Designing a nanobody against a cyclophilin-like domain from Vibrionaceae

The surface covered by the nanobody is built from several strands of the target and their adjoining loops, and it mixes aromatic, aliphatic and acidic side chains. The target is a cyclophilin-like domain-containing protein from Vibrionaceae, possibly represented here by a single domain.

Target sequence: MQIQFVFDDRTISATLNDTPSARDFVGQLPLILDLEDYAHIEKIAYLPNKLTQEGAPAGTSAKIGDISYYAPWGNLVVFYKEFGYAGGLIKLGEIESGIERFNSHRSMKVTIERVP

Starting nanobody: QVQLVESGGGLVQAGGSLRLSCAASGSIGSFYGVGWYRQAPGKQRELVAVITVYGVPVYADSVEGRSTISSDNAKNTVYLQLSSLKPEDTAVYYCNASDRSDRYTGRLKRYWGQGTQVTVSS

Computed backbone of the complex, before any changes:
Amino acid sequence: MQIQFVFDDRTISATLNDTPSARDFVGQLPLILDLEDYAHIEKIAYLPNKLTQEGAPAGTSAKIGDISYYAPWGNLVVFYKEFGYAGGLIKLGEIESGIERFNSHRSMKVTIERVP
Amino acid sequence: QVQLVESGGGLVQAGGSLRLSCAASGSIGSFYGVGWYRQAPGKQRELVAVITVYGVPVYADSVEGRSTISSDNAKNTVYLQLSSLKPEDTAVYYCNASDRSDRYTGRLKRYWGQGTQVTVSS
């Protein structure tokens, strides 16, 4: 399933997993979010509704380009740097190309929607 | 309301070490992240180290291998150990805590200390 991140200057495509959590996320789209920088490794925004954790592993590791959900706080995460395993982290999918657009220490406004 | 108080700064010779402390008025374990930033004269404030909500520390490239961040949750204190100090490490070091804010905005609530000066002489 494909989604896109629409910025003021470009559109970035992403592919989502076929998982209960990812389908739950798609069910909330479209979303307009302010992505905040966190720890110079990721962009985050709270989701309006929490996602199901059905069938999700206890955690996962982060890779550059991963789109994830941090269940304890209910936020969407886009990683532009990697780090090791974290409990409560659920991968939803990944950015196809253009991850460098997220590598900024400033907040960024984005519309997230399904690809027509 | 959260208050953060830094200590441990000072003047040190190049190659030396310092341990900075940040005492918090609230529980350290309840924050989304706690860490250290620094600002040199004429420069923007930059990340030094943070203990992420995931429990994994993240370090700026400029201090990788020369710094260690840790916490003592019983004392609500975060520490930054700096070693092999260089003149370019001269800055005001600020403790920072990030917490959850309003769900609709998605923004983190950020708390800052007053800062502690670190000066590294050559």

Residues are numbered consecutively along each chain, not by an antibody scheme. All structures and changes in binding described here were computed, and none was measured. Each mutant was made from, and compared with, the best design up to that point, called the working design.

Mutant 1. Tryptophan was put in place of Val58, a CDR2 residue that lay against target Ile41. Predicted binding was weaker. No reliable pose emerged, so the cause was uncertain, but the large indole may not have fitted the space that valine occupied.

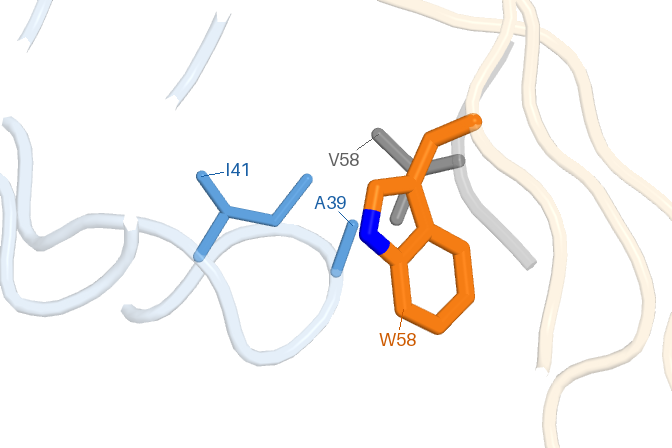
Tryptophan in place of Val58 near target Ala39 and Ile41, with the old side chain gray, the new one orange and target residues blue. Here and below, any dashes link polar atoms that lie close in one sampled model; a bond that most other predictions lack is treated as absent in the text.

Mutant 2. Four swaps came together: phenylalanine in place of Tyr32 (CDR1), histidine in place of Tyr54 (CDR2), and alanine and histidine in place of Ser101 and Arg107 (CDR3). Tyr32 had touched target Tyr38, Ile44, Trp73 and Asn75, and Tyr54 target Glu42, Tyr70, Phe83 and Ala86. Ser101 had grazed target Tyr46, while Arg107 rested on target Glu36. The calculation strongly disfavored the combination. The complex could not be modelled with confidence, and no single swap could be blamed.

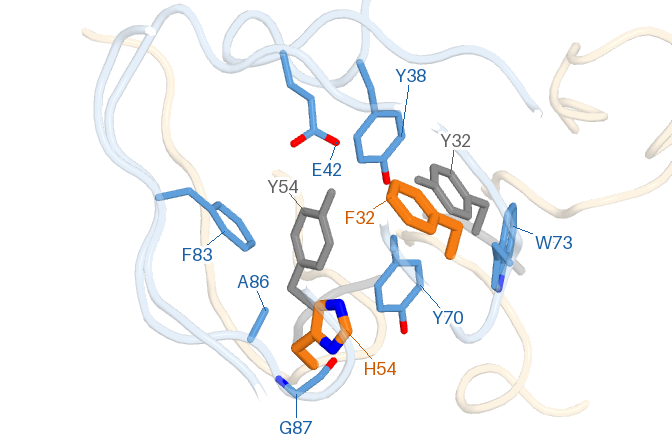
Histidine in place of Tyr54 and phenylalanine in place of Tyr32, with target Tyr38, Glu42, Tyr70, Trp73 and Phe83.

Mutant 3. Glutamine was tried in place of Tyr32, which packed against target Tyr38, Ile44 and Trp73 and hydrogen-bonded to target Asn75. The modelled interaction got weaker, and the pose was uncertain. Glutamine can form hydrogen bonds, but probably could not replace a ring among these largely nonpolar neighbours.

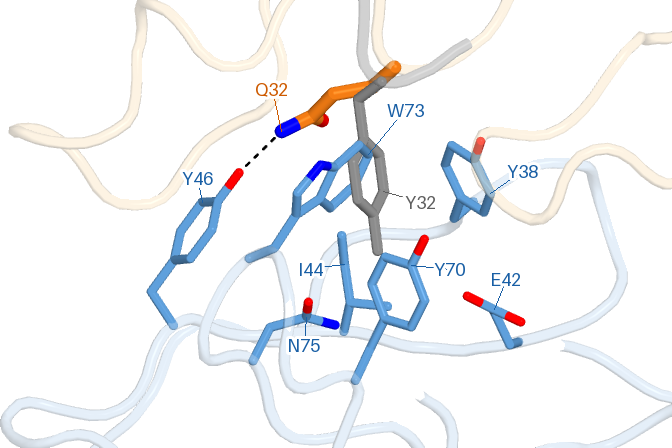
Glutamine in place of Tyr32, with target Tyr38, Ile44, Trp73 and Asn75.

Mutant 4. Phenylalanine alone went in place of Tyr32, removing the hydroxyl from the side chain that bonded to target Asn75. Predicted binding was essentially unchanged, and Tyr32 was retained. Phe32 lost that bond but kept the backbone hydrogen bond to target Tyr38 and packed on target Tyr38, Ile44, Tyr70 and Trp73. The ring thus seemed to matter more than the hydroxyl.

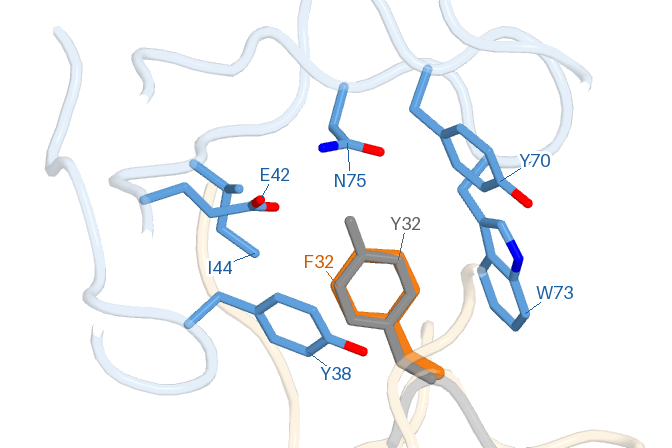
Phenylalanine in place of Tyr32, with target Tyr38, Ile44, Tyr70, Trp73 and Asn75.

Mutant 5. Phenylalanine was put in place of Arg100, which lay in CDR3 against target Tyr46 and Trp73. Predicted binding was much stronger, and this became the working design. Phe100 kept those partners, added target Ile44, Ala45 and Asn75, and made a backbone hydrogen bond to target Tyr46. Nearby, the backbone hydrogen bond of binder Val53 moved from target Tyr38 to Tyr70. A flat, uncharged ring probably suited this aromatic patch better than a flexible, charged chain.

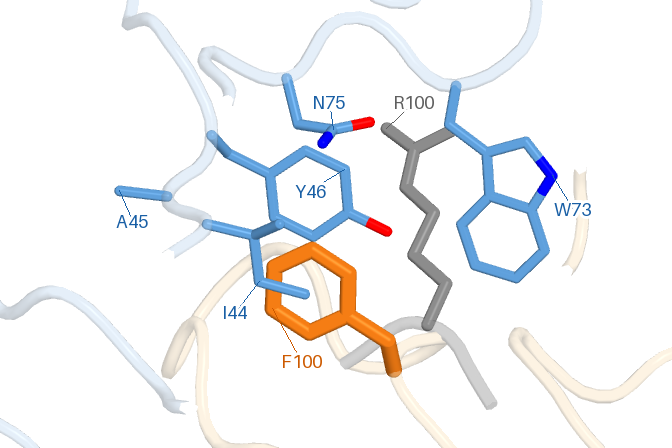
Phenylalanine in place of Arg100, with target Ile44, Ala45, Tyr46, Trp73 and Asn75.

Mutant 6. Leucine went in place of Phe100, the ring spanning target Ile44, Ala45, Tyr46, Trp73 and Asn75. The modelled interaction became far weaker. Leu100 kept the backbone hydrogen bond and every partner except Ala45, so the contacts alone hardly explained the loss. A branched side chain may have matched the target's rings less closely than a flat one.

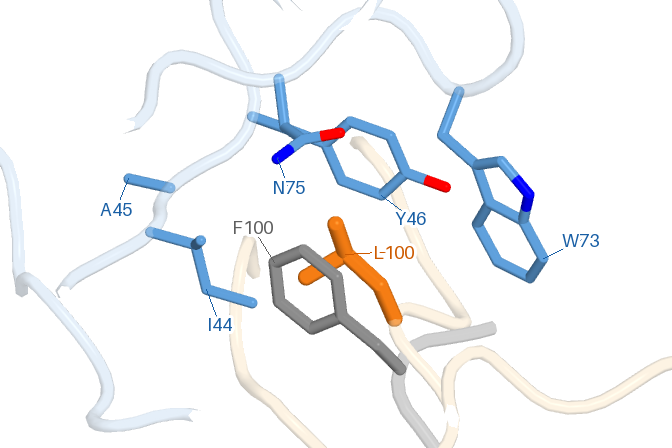
Leucine in place of Phe100, with target Ile44, Ala45, Tyr46, Trp73 and Asn75.

Mutant 7. Tyrosine in place of Phe100 added a hydroxyl to the ring at that same patch. The calculation rated the two about equally, and Phe100 stayed. Tyr100 gained a hydrogen bond to the backbone of target Tyr46 and, like leucine, lost target Ala45. That contact therefore appeared dispensable, leaving the aromatic ring as the likelier requirement.

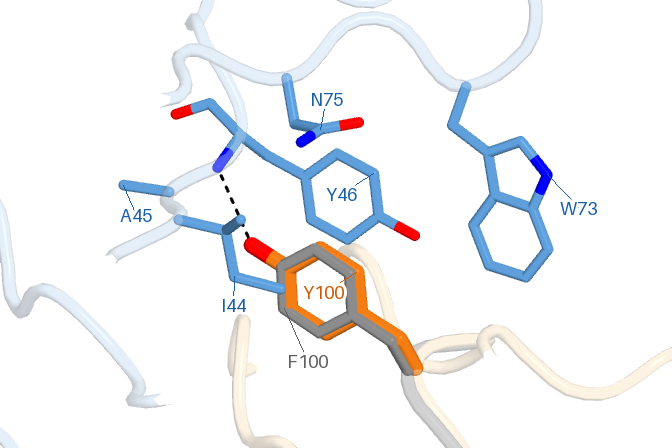
Tyrosine in place of Phe100, with target Ile44, Ala45, Tyr46, Trp73 and Asn75.

Mutant 8. Aspartate was put in place of Ser98, a CDR3 residue resting on target Tyr38. The swap was favored by the calculation and joined Phe100 in the working design. Asp98 itself only brushed Tyr38. Among several shifts elsewhere, binder Val53 regained its backbone hydrogen bond to target Tyr38 and Thr52 reached target Phe83, while Tyr32 lost a hydrogen bond to target Glu42. The benefit may have come indirectly, through the seating of the loops.

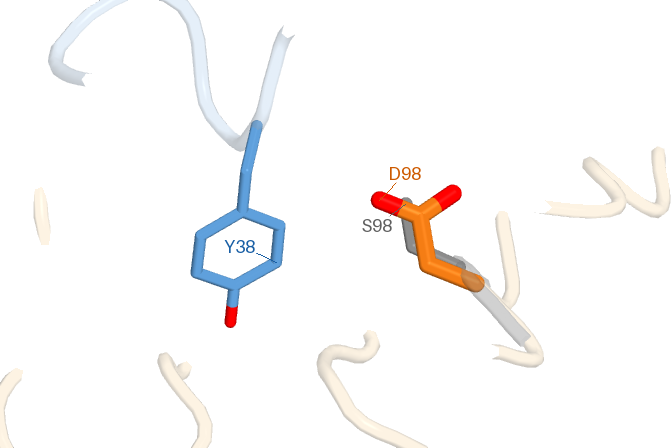
Aspartate in place of Ser98, with target Tyr38.

Mutant 9. Arginine was returned in place of Phe100, whose neighbours included target Ile44, Tyr46 and Trp73. Predicted binding fell sharply. Arg100 still touched these residues and hydrogen-bonded to target Asn75, but binder Val53 lost its backbone bond to target Tyr70. A polar contact apparently could not make up for the ring.

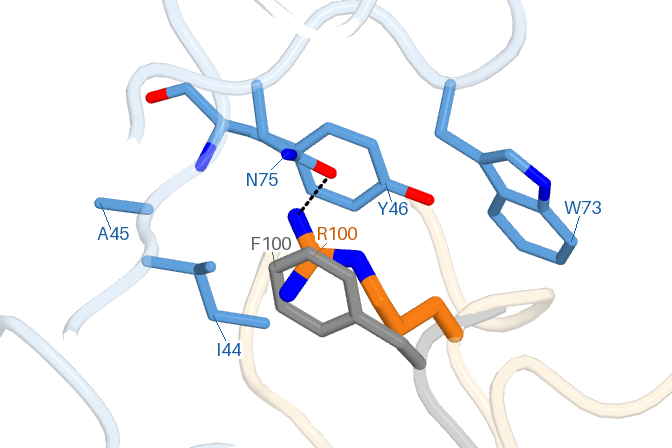
Arginine in place of Phe100, with target Ile44, Ala45, Tyr46, Trp73 and Asn75.

Mutant 10. Aspartate went in place of Gly33, a CDR1 residue in marginal contact with target Tyr38. This was heavily disfavored by the calculation, which found no dependable pose. There may have been no room for a charged side chain, or the loop may have needed glycine's backbone freedom.

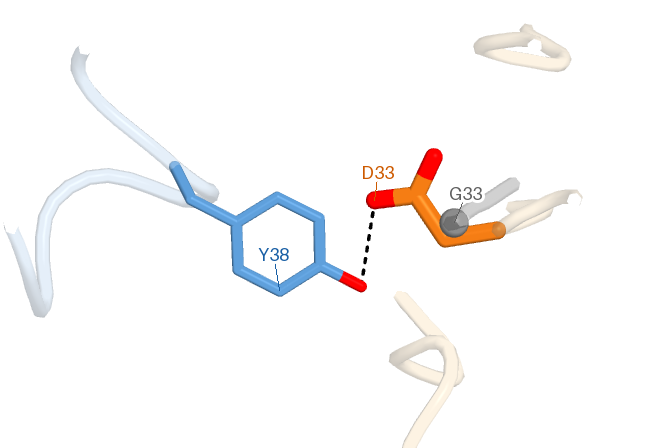
Aspartate in place of Gly33, with target Tyr38.

Mutant 11. Valine was tried in place of Phe100, which reached from target Tyr46 and Trp73 across to Ile44, Ala45 and Asn75. The modelled interaction got much weaker. Val100 held only Tyr46 and Trp73, although its backbone hydrogen bond survived. It was probably too short, as well as lacking a flat face.

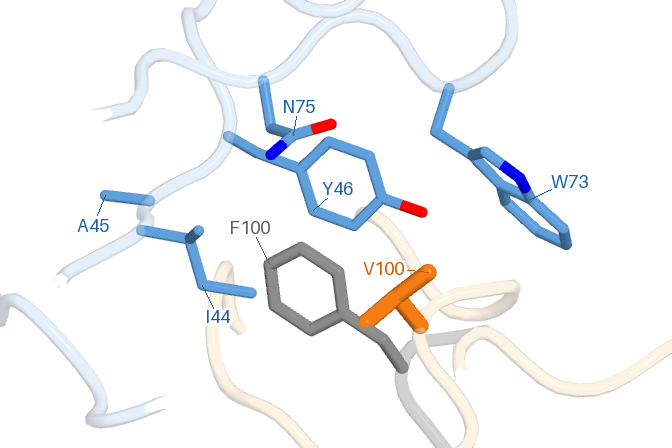
Valine in place of Phe100, with target Ile44, Ala45, Tyr46, Trp73 and Asn75.

Mutant 12. Leucine was put in place of Tyr32, which now packed on target Tyr38, Ile44, Tyr70 and Trp73 and bonded to Asn75. Much weaker binding was predicted. Leu32 kept Tyr38 and Trp73 but lost the rest. Since phenylalanine had been tolerated, nonpolar character seemed insufficient without the reach and shape of a ring.

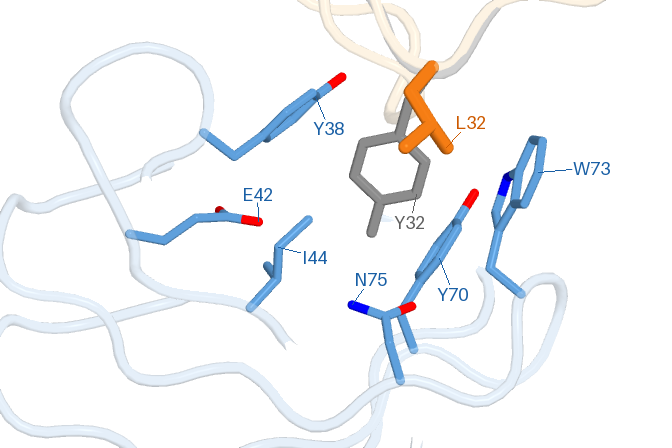
Leucine in place of Tyr32, with target Tyr38, Ile44, Tyr70, Trp73 and Asn75.

Mutant 13. Phenylalanine went in place of Ser30, a CDR1 residue that skimmed target Trp73. Predicted binding hardly moved, and the swap was not kept. Phe30 made the same faint contact, suggesting that a ring added little at the rim of the interface.

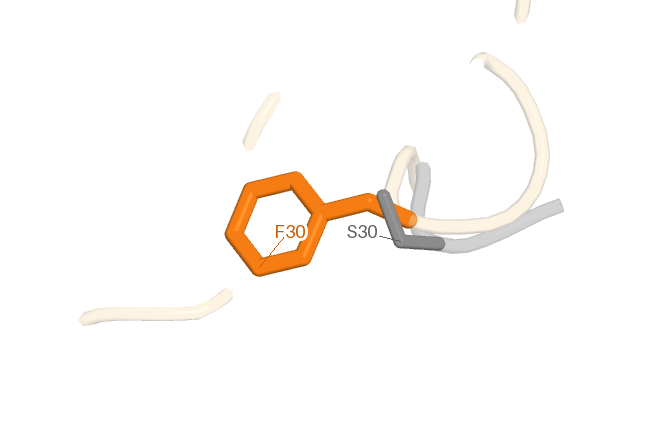
Phenylalanine in place of Ser30, with no target residue near enough to be drawn.

Mutant 14. This mutant carried arginine in place of Phe31, tyrosine in place of Val50, histidine in place of Tyr54 and asparagine in place of Ser101. Phe31 had lightly touched target Trp73, Val50 target Tyr38 and Ala39, and Ser101 target Tyr46 and Trp73. Tyr54 had hydrogen-bonded to target Glu42 and packed on target Tyr70, Phe83 and Ala86. The calculation strongly disfavored the set and gave no trustworthy pose. His54, shared with mutant 2, was a suspect, but was never tested alone.

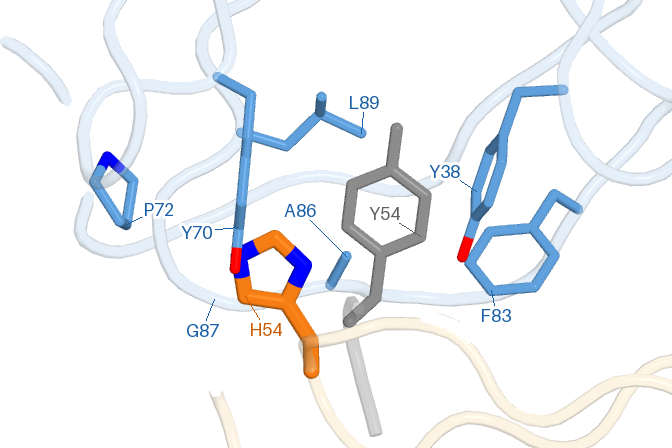
Histidine in place of Tyr54, overlaid on the earlier design's pose, with target Tyr38, Tyr70, Phe83 and Ala86.

Mutant 15. Valine was put in place of Ser101, which made only glancing contact with target Tyr46 and Trp73. The modelled interaction weakened greatly. Val101 had no persistent target contact, but losing so light a touch did not explain the result. A branched residue next to Phe100 may have disturbed the shape of CDR3.

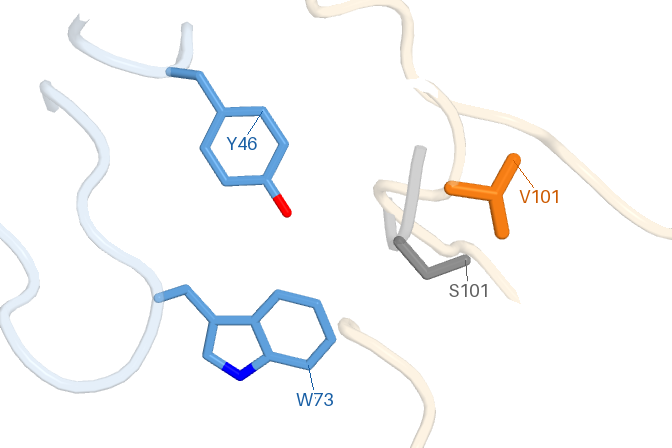
Valine in place of Ser101, with target Tyr46 and Trp73.

Mutant 16. Arginine went in place of Tyr32, amid target Tyr38, Ile44, Tyr70, Trp73 and Asn75. Predicted binding was far weaker. Arg32 kept the backbone hydrogen bond to Tyr38 but packed only on Trp73, and binder Val53 lost its bond to target Tyr70. Like glutamine and leucine, arginine seemed unable to fill the ring's place.

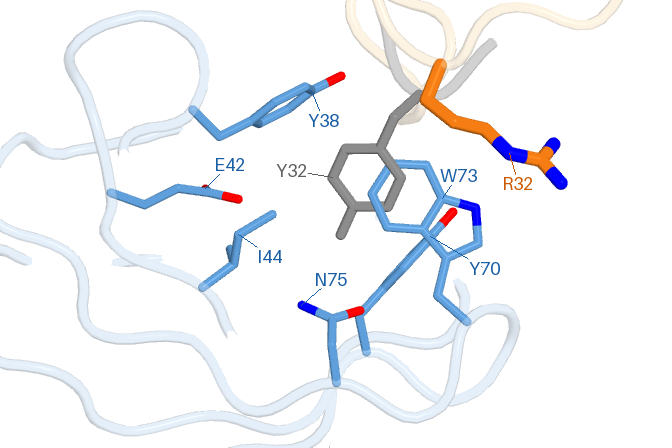
Arginine in place of Tyr32, with target Tyr38, Ile44, Tyr70, Trp73 and Asn75.

Mutant 17. Tyrosine was tried in place of Arg107, by now only just touching target Glu36. The swap was disfavored by the calculation. Tyr107 touched Glu36 just as lightly, so the contacts offered no explanation, although removing a positive charge near an acidic residue may have cost some attraction.

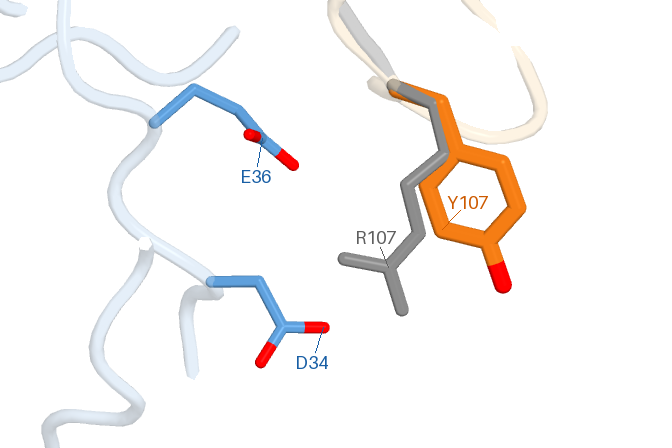
Tyrosine in place of Arg107, with target Asp34 and Glu36.

Mutant 18. Histidine went in place of Tyr32, leucine in place of Thr52, valine in place of Tyr54 and phenylalanine in place of Arg103. Tyr32 had sat by target Tyr38 and Trp73, Thr52 on target Tyr38 and Phe83, and Tyr54 by target Glu42 and Phe83. Arg103, in CDR3, had packed on target Tyr46 and hydrogen-bonded to the backbone of target Trp73. The modelled interaction got far weaker, with no convincing pose. Changing so many contacting residues together left the individual effects unknown.

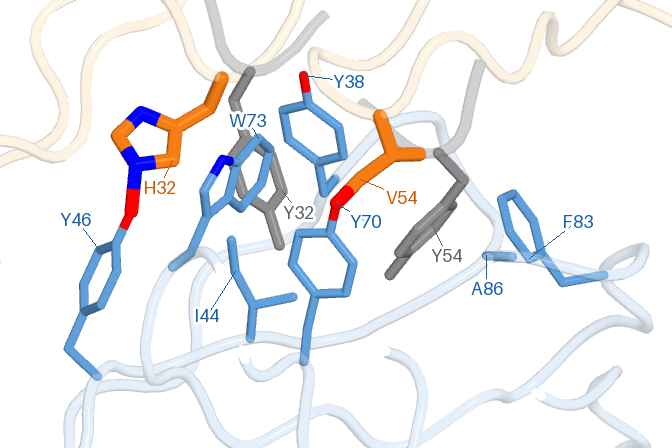
Histidine in place of Tyr32 and valine in place of Tyr54, with target Tyr38, Ile44, Tyr70, Trp73 and Phe83.

Mutant 19. The swaps were tyrosine in place of Phe31, alanine in place of Val56, tyrosine in place of Phe100 and methionine in place of Leu108. Phe31 had grazed target Trp73, Val56 had rested on target Phe83, Phe100 on the patch around target Tyr46, and Leu108 on target Glu36. Predicted binding was stronger, and all four were carried forward. Tyr31 made no lasting contact, Ala56 kept Phe83, Tyr100 added its hydrogen bond to the Tyr46 backbone, and Met108 reached target Tyr38 as well as Glu36. No one swap could be credited, and Tyr100 alone had been neutral in an earlier working design.

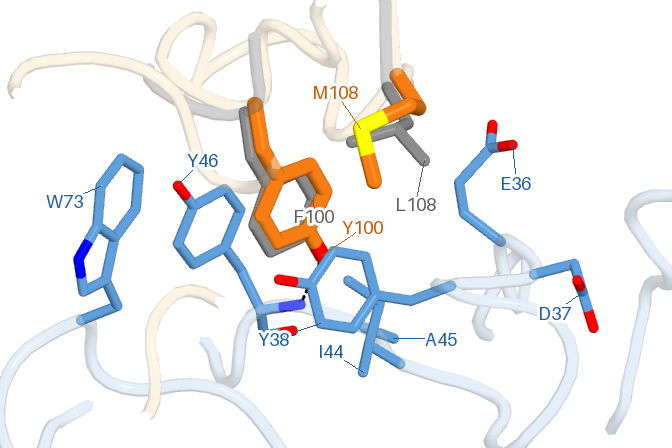
Tyrosine in place of Phe100 and methionine in place of Leu108, with target Glu36, Tyr38, Ile44, Tyr46 and Trp73.

Mutant 19 was the best design overall, with a confidently modelled interface and much stronger predicted binding than the starting nanobody. It differed from the start by Tyr31, Ala56, Asp98, Tyr100 and Met108.

Final nanobody: QVQLVESGGGLVQAGGSLRLSCAASGSIGSYYGVGWYRQAPGKQRELVAVITVYGAPVYADSVEGRSTISSDNAKNTVYLQLSSLKPEDTAVYYCNADDYSDRYTGRMKRYWGQGTQVTVSS

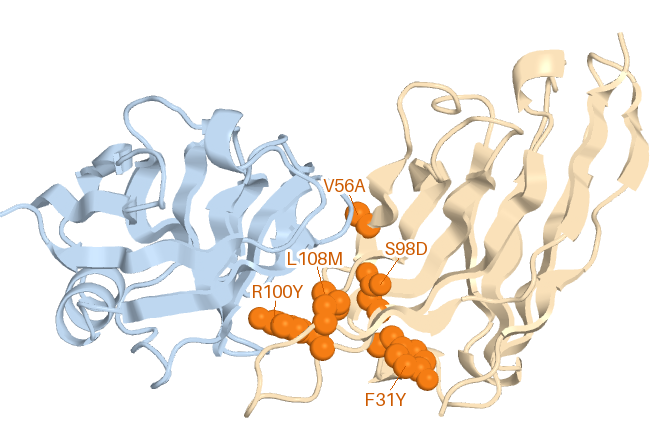
The final complex, with the target pale blue, the binder pale orange and the side chains that differ from the start as orange spheres.

For this target, the predictions favored above all an aromatic ring, phenylalanine or tyrosine, at binder positions 32 and 100. The first lay against target Tyr38, Ile44 and Trp73, and the second against target Ile44, Tyr46, Trp73 and Asn75. Aspartate was preferred to serine at position 98, and arginine to tyrosine at position 107, where it formed a salt bridge with target Glu36 in the final model.

The modelled interface also rested on binder Val53, whose backbone bonded to target Tyr38 and Tyr70, and on Tyr54, which bonded to target Glu42 and packed on Tyr70 and Phe83. Binder Arg103 and Arg110 bonded to the target backbone at Trp73 and Asp37, respectively. None of these binder residues was changed alone, so their requirements remained open.

The predictions argued against aliphatic or charged replacements for either ring, and against glutamine at position 32. They also disfavored tryptophan in place of Val58, aspartate in place of Gly33 and valine in place of Ser101. Those small residues appeared best left alone, even where they scarcely touched the target.